A helical protein surface that mixes nonpolar and charged side chains sets a binder a double problem: it must cover the hydrocarbon without stranding the neighbouring charges away from water. The target here, a LIC11966 family surface protein from Sphingobacteriaceae, presents such a site, and the binder is a nanobody. Every structure and binding outcome described is computed rather than measured.

The target sequence is: MNSMTVINGGEKNITEMNSAMQAGDFDKAGKVQQEWSTALDKDIKKVEEIGDFNGDANLQTAILTGLKGYKKIVAEDYPKLIDLRKNKKEDPATEQQLLNNINNALEVMANGVNEASGKFERDHAKK

The starting nanobody, which serves as the initial lead, is: EVQLVESGGGLVQAGGSLRLSCVASGIDSDLDFMAWYRQPPGNERDWVATILLDYTHYADSVKGRFTVSRDNAKNTLYLQMNSLEPEDTATYYCWDMKRGIWGQGTLVTVSS

Folding the sequences together gives this model.
């Protein structure tokens, strides 16, 4: 069974989601999904309102892309995964695809922000 | 005049722990987009961890050992470093990504 180890700022949400699913508490998992989706909408709006980070659109774009990727898995993949597990895992191929989608979105944000941060540092390094 | 000041570095034995602090002076308490980097002796700066709003990210080399956090009321970013290894020896810098500001650095030396 794949572990969804918390590795980023969604640590609270991912930890609560993983804990709820491991405990078989799918009502709590659904509540976490809805609360997390609402928080992501607020976060996306906040980053959009800030605009470029110190004049660098690449960094802002990387953050937005990552948050929107999280929003997609939280709105689409997590509800399906919750439903699959609530109904006793009769479709291992679909479950694996959902887990892959979720893990990929988490990795994309971490890697994208890291790459954009490295470029930002090189572009704005002081002498 | 805006500055970030790191502290908490020092000499520590392998397996030990340290907590670094990064205090923002002259800045409002908005530390929403912050990162830690490190520069090992004779090498380039390497990314360590990022905190973006409520989302944290970690380099593979530090996952499970390091934790980034912040206290906006104190204008302070933290890096809790556990299970330190000699390879963690570096000058550690905090970075305010939104404002484009780096701290001066704090040296961490991990001896075997």
């Amino acid at each position: 069974m794949n572990s969804m180890t918390v590795i980023n700022g969604g640590e609270k949400n991912i930890t609560e989601m993983n804990s709820a699913m491991q405990a078989g508490d799918f009502d709590k998992a659904g509540k976490v999904q809805q609360e997390w989706s609402t928080a992501l909408d607020k976060d996306i709006k906040k980053v959009e309102e800030i605009g470029d980070f110190n004049g660098d659109a690449n960094l802002q774009t990387a953050i937005l892309t990552g948050l929107k990727g999280y929003k997609k898995i939280v709105a689409e993949d997590y509800p399906k995964l919750i439903d699959l597990r609530k109904n006793k895992k009769e479709d291992p191929a679909t479950e694996q695809q959902l887990l892959n989608n979720i893990n990929n979105a988490l990795e994309v944000m971490a890697n994208g922000v890291n790459e954009a941060s490295g470029k930002f540092e090189r572009d704005h390094a002081k002498k | 005049e805006v500055q970030l000041v790191e502290s908490g570095g020092g000499l520590v034995q392998a397996g030990g722990s340290l907590r670094l602090s990064c205090v923002a002076s002259g800045i409002d308490s908005d530390l929403d987009f912050m990162a830690w980097y490190r520069q090992p002796p004779g090498n380039e700066r390497d990314w360590v961890a990022t905190i973006l709003l409520d989302y944290t990210h970690y380099a593979d080399s530090v996952k499970g050992r390091f934790t980034v956090s912040r206290d906006n009321a104190k204008n302070t970013l933290y890096l809790q470093m556990n299970s330190l290894e000699p390879e963690d020896t570096a000058t550690y810098y905090c970075w305010d990504m939104k404002r484009g500001i780096w701290g001066q650095g704090t040296l961490v030396t991990v001896s075997s």

Residues are numbered sequentially along each chain, not by an antibody convention. All mutations are in the binder.

The first trial combines Tyr55Arg and Thr56Leu in CDR2. Tyr55 hydrogen-bonds to target Trp36 and rests against Leu40, Leu67 and Tyr70, while Thr56 grazes target Gly9, Gly10 and Glu11. What the pair does, in the prediction, is leave binding about as it was, and the lead is unchanged. Arg55 moves to target Val6 and Ile7, Leu56 finds no steady partner, and the nanobody shifts. New contacts, including a hydrogen bond from binder Tyr37 to target Glu121, may offset those lost.

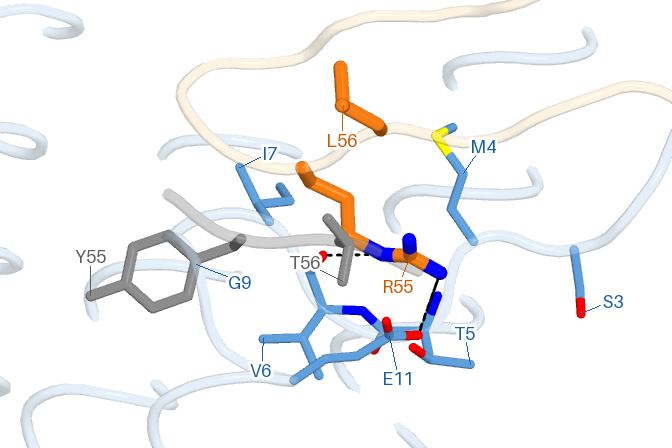
Tyr55Arg and Thr56Leu near target Val6, Ile7, Gly9 and Glu11, with old side chains gray, new ones orange and target residues blue. Dashes in these pictures mark polar contacts in a single prediction; some don't hold up in repeat predictions, and the text doesn't count them.

The second trial is Phe33Leu in CDR1, where the ring lies against target Val47, Ile50 and Phe53. With this mutation the predicted interaction is undermined, and it is set aside. Leu33 retains only target Phe53, suggesting that it is too small to span the patch.

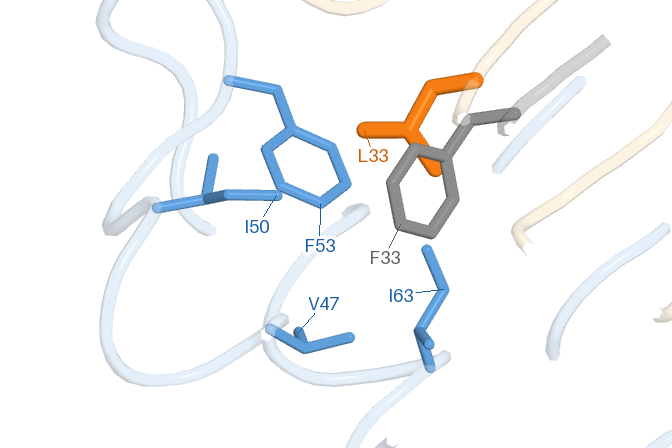
Phe33Leu with target Val47, Ile50, Phe53 and Ile63.

Phe33Val replaces the same ring with a short, branched side chain. The mutant is classed as reducing predicted affinity, so Phe33 stays. Valine likewise reaches only target Phe53, and the pose shifts, breaking the hydrogen bond between binder His57 and target Tyr70. Nonpolar character without reach appears insufficient here.

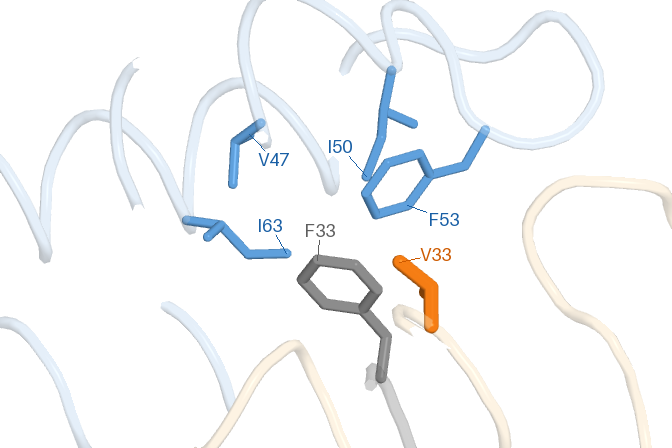
Phe33Val with target Val47, Ile50, Phe53 and Ile63.

Thr56Phe enlarges the residue that skims target Gly9 to Glu11. Its effect is to leave modelled binding much the same, and it is not retained. Phe56 meets target Ile7 and Asn8, contacts that are probably too peripheral to matter.

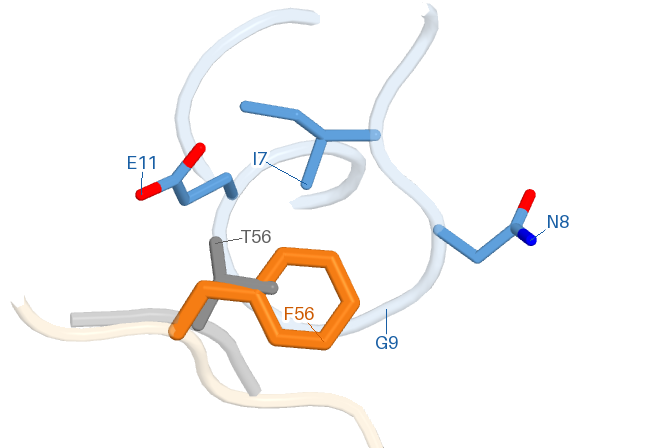
Thr56Phe with target Ile7, Asn8, Gly9 and Glu11.

Leu52Asp alters a CDR2 residue that sits against target Ile63 and Val113. The predicted interaction is severely undermined, and Leu52 is kept. No reliable pose emerges, so new contacts cannot be read, but burying a carboxylate among aliphatic side chains would plausibly cost hydration with nothing in return.

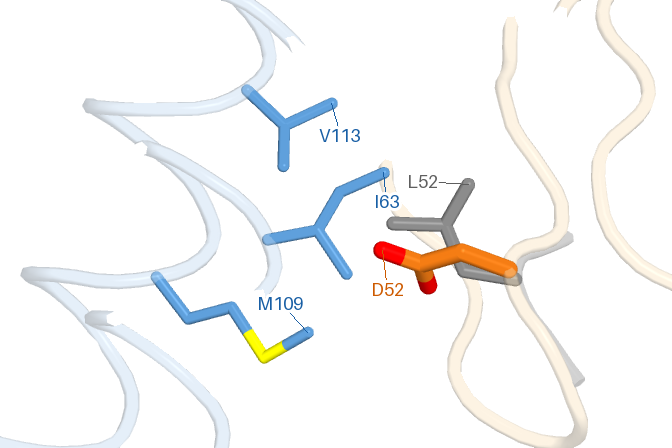
Leu52Asp with target Ile63, Met109 and Val113.

Next door, Leu53Asn changes the residue lying along target Asp43 and Lys46. The prediction classes this mutant as strongly affinity-reducing, and it is discarded. Again the binder cannot be placed with confidence. Although both target residues are charged, their hydrocarbon portions may be what this position covers, a role ill suited to a small amide.

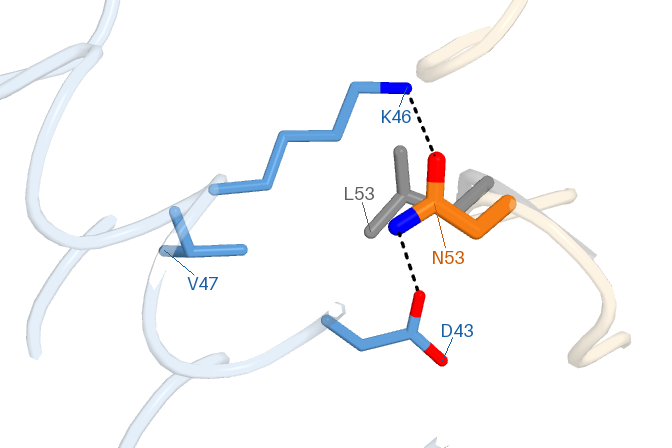
Leu53Asn with target Asp43, Lys46 and Val47.

Leu53Tyr sets a phenolic ring where the leucine meets target Asp43 and Lys46. What it does is reduce predicted binding, so the current lead stands. Tyr53 adds target Val47, but the salt bridge from binder Asp32 to target Lys46 disappears. The hydroxyl may disturb this charged neighbourhood.

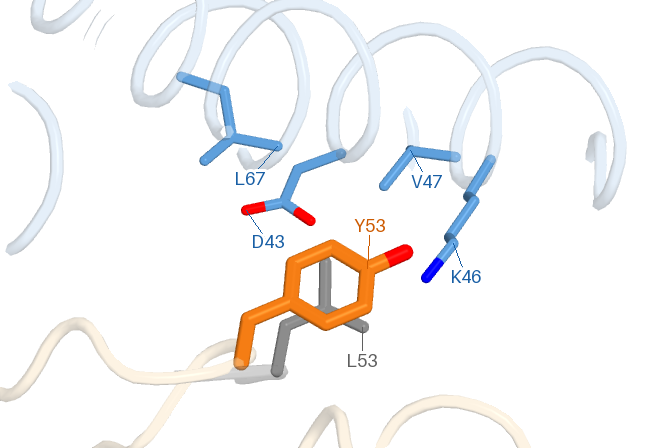
Leu53Tyr with target Asp43, Lys46, Val47 and Leu67.

In CDR3, Arg99Ile replaces a residue that only brushes target Asn54. The computed interaction is essentially undisturbed, and the mutation is not adopted. Ile99 is equally detached, and changes elsewhere seem to cancel: binder Met97 gains target Phe120, for example, while binder His57 loses its hydrogen bond.

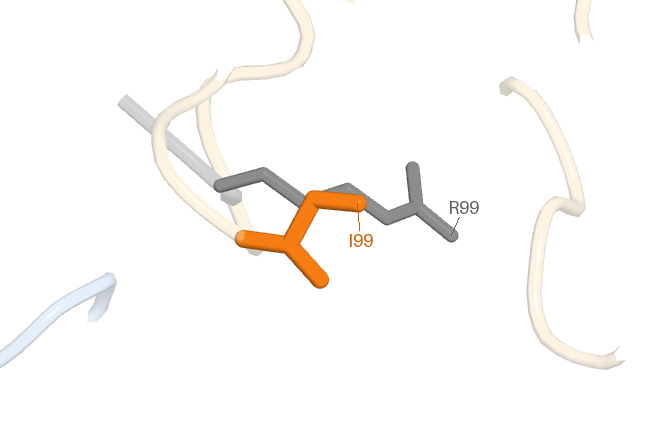
Arg99Ile, with no target residue near enough to be drawn.

Gly100Asp adds a side chain to a CDR3 position in marginal contact with target Asn54 and Phe120. The mutant is predicted to be roughly affinity-neutral, and the glycine remains. Asp100 hydrogen-bonds to target Asn54 and His124, but such bonds may merely replace those made with water.

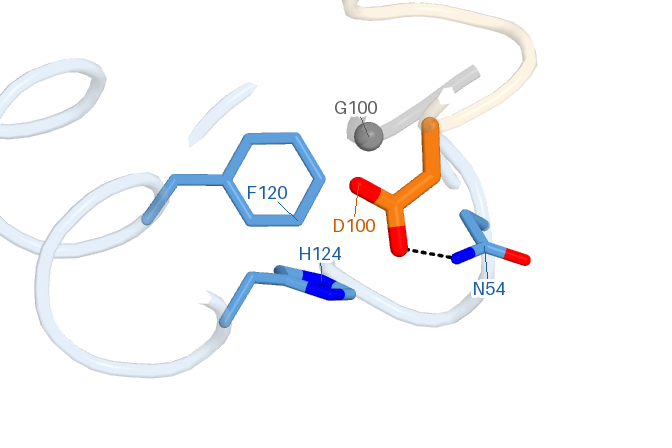
Gly100Asp with target Asn54, Phe120 and His124.

Asp54Phe concerns a CDR2 residue with no persistent target contact. It leaves predicted binding about where it was and is not carried forward. Phe54 reaches target Asn8, Leu40, Leu67, Tyr70 and Met109, yet the nanobody shifts, parting binder Phe33 from target Val47 and binder Leu52 from target Val113. One patch is apparently traded for another.

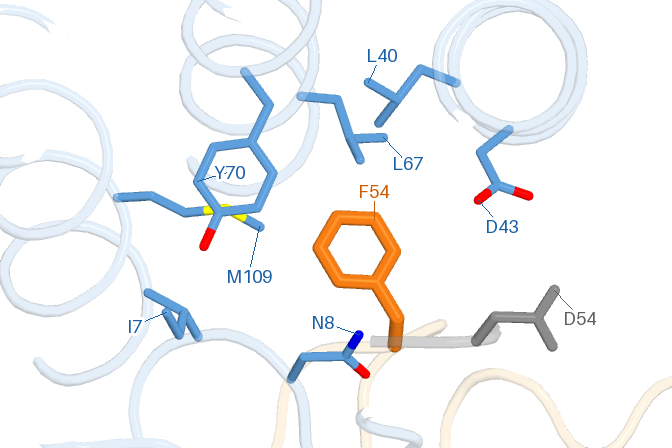
Asp54Phe with target Asn8, Leu40, Leu67, Tyr70 and Met109.

Leu53Phe returns to the leucine beside target Asp43 and Lys46. Owing to this mutation, the modelled interaction is reinforced, and the design becomes the current lead. Binder Phe53 adds target Val47, as tyrosine does, but without losing the salt bridge. The position seems to favor a broad nonpolar side chain with no polar tip.

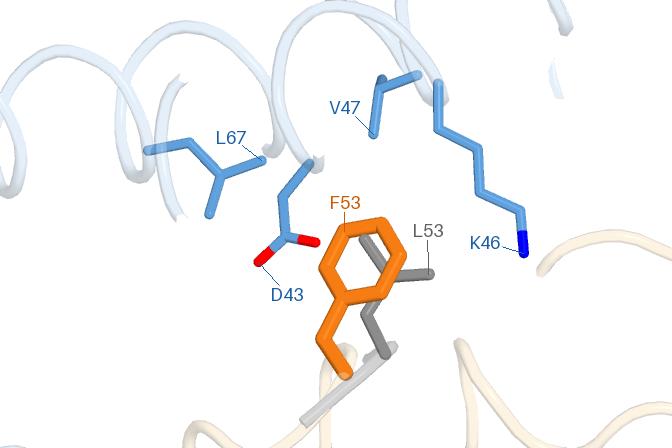
Leu53Phe with target Asp43, Lys46, Val47 and Leu67.

Phe53Pro exchanges that binder ring, lying over target Asp43, Lys46 and Val47, for a compact one tied to the backbone. The mutant is classed as lowering computed affinity, and the phenylalanine is retained. Pro53 scarcely reaches target Asp43 and Lys46, the pose shifts, and the backbone hydrogen bond from binder Lys98 to target Asn54 breaks. Lost bulk and a constrained loop could both contribute.

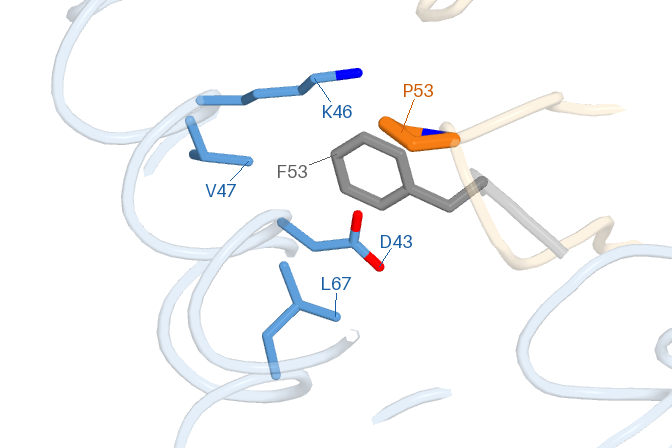
Phe53Pro with target Asp43, Lys46, Val47 and Leu67.

Arg99Asp reverses the charge of the residue that brushes target Asn54. What this does is boost predicted binding, and it joins Leu53Phe in the current lead. Asp99 is just as marginal, so the contacts do not explain the gain. Since isoleucine is neutral here, removing the arginine is unlikely to be the whole reason.

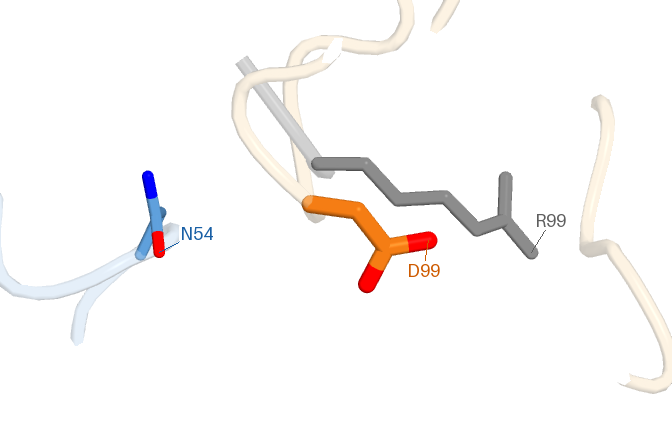
Arg99Asp with target Asn54.

The next trial pairs His57Phe in CDR2 with Trp95His in CDR3. In the current lead, His57 contacts target Met109 and Ala110, and Trp95 contacts target Ser117 and Phe120. The predicted interaction is reinforced, and both mutations are carried forward. Phe57 extends to target Val113, while His95 keeps only target Phe120. Binder Tyr37 gains a hydrogen bond to the backbone of target Ser117, although binder Leu52 loses target Val113. Better nonpolar coverage and room freed by the smaller histidine are both plausible causes, and neither mutation can be credited alone.

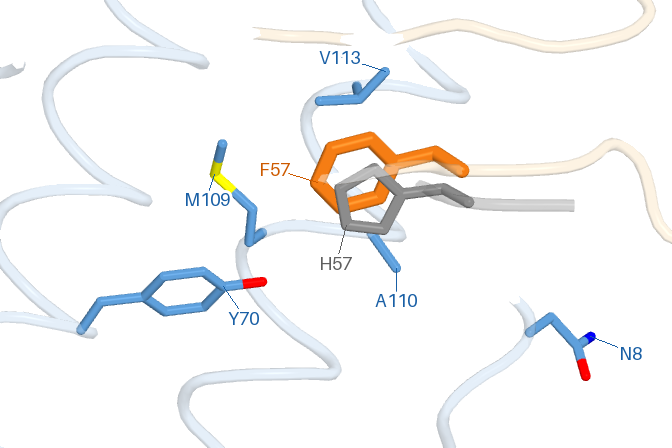
His57Phe with target Tyr70, Met109, Ala110 and Val113.

Phe57Ser shrinks the residue covering target Met109, Ala110 and Val113. The prediction classes it as affinity-reducing, so Phe57 stays. Ser57 hydrogen-bonds to target Asn114 and neighbouring binder residues recover some contacts, but these apparently cannot replace a ring on this nonpolar surface.

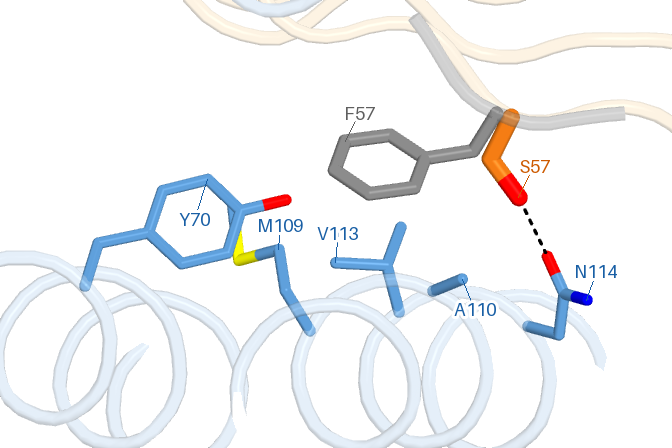
Phe57Ser with target Met109, Ala110, Val113 and Asn114.

Thr56Gln lengthens the residue that now grazes target Gly9 and Glu11. It leaves modelled binding about as it was, and the current lead holds. Gln56 only skims target Gly10 and Glu11, consistent with a tolerant position at the rim.

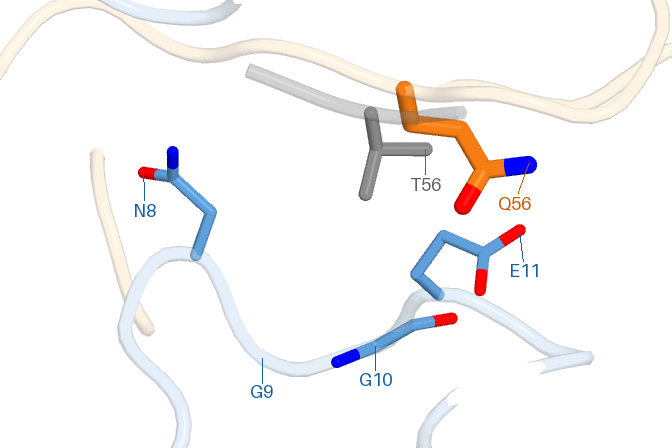
Thr56Gln with target Asn8, Gly9, Gly10 and Glu11.

The best design overall carries Leu53Phe, His57Phe, Trp95His and Arg99Asp. Its interface is modelled with confidence, and it is predicted to bind far better than the start.

Its sequence is: EVQLVESGGGLVQAGGSLRLSCVASGIDSDLDFMAWYRQPPGNERDWVATILFDYTFYADSVKGRFTVSRDNAKNTLYLQMNSLEPEDTATYYCHDMKDGIWGQGTLVTVSS

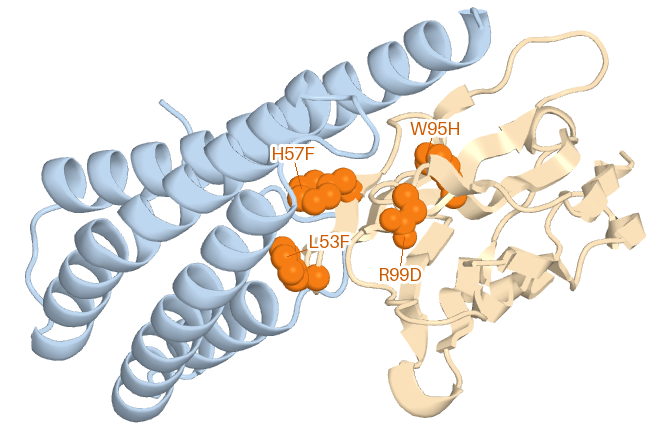
The final complex, with the target pale blue, the binder pale orange and side chains that differ from the start as orange spheres.

For this target, the predictions favor nonpolar side chains large enough to cover its helices. On the binder, that means phenylalanine at 33 against target Val47, Ile50 and Phe53; leucine at 52 against target Ile63; phenylalanine at 53 along target Asp43, Lys46 and Val47; and a ring at 57 over target Met109, Ala110 and Val113, best as phenylalanine in combination with His95. Aspartate is favored at 99, for reasons unresolved.

Polar contacts accompany this core in the final model. Binder Asp30 and Asp32 pair with target Lys46, and binder Tyr37, Tyr55 and Lys98 hydrogen-bond to target Ser117, Trp36 and Asn54, respectively, although none is tested in isolation. The predictions argue against smaller residues at binder position 33, a carboxylate at 52, asparagine, tyrosine or proline at 53, and serine at 57. Added contacts at 54, 56 and 100 bring no clear predicted benefit, suggesting that a new contact is worth little if it lies at the rim or displaces an existing one.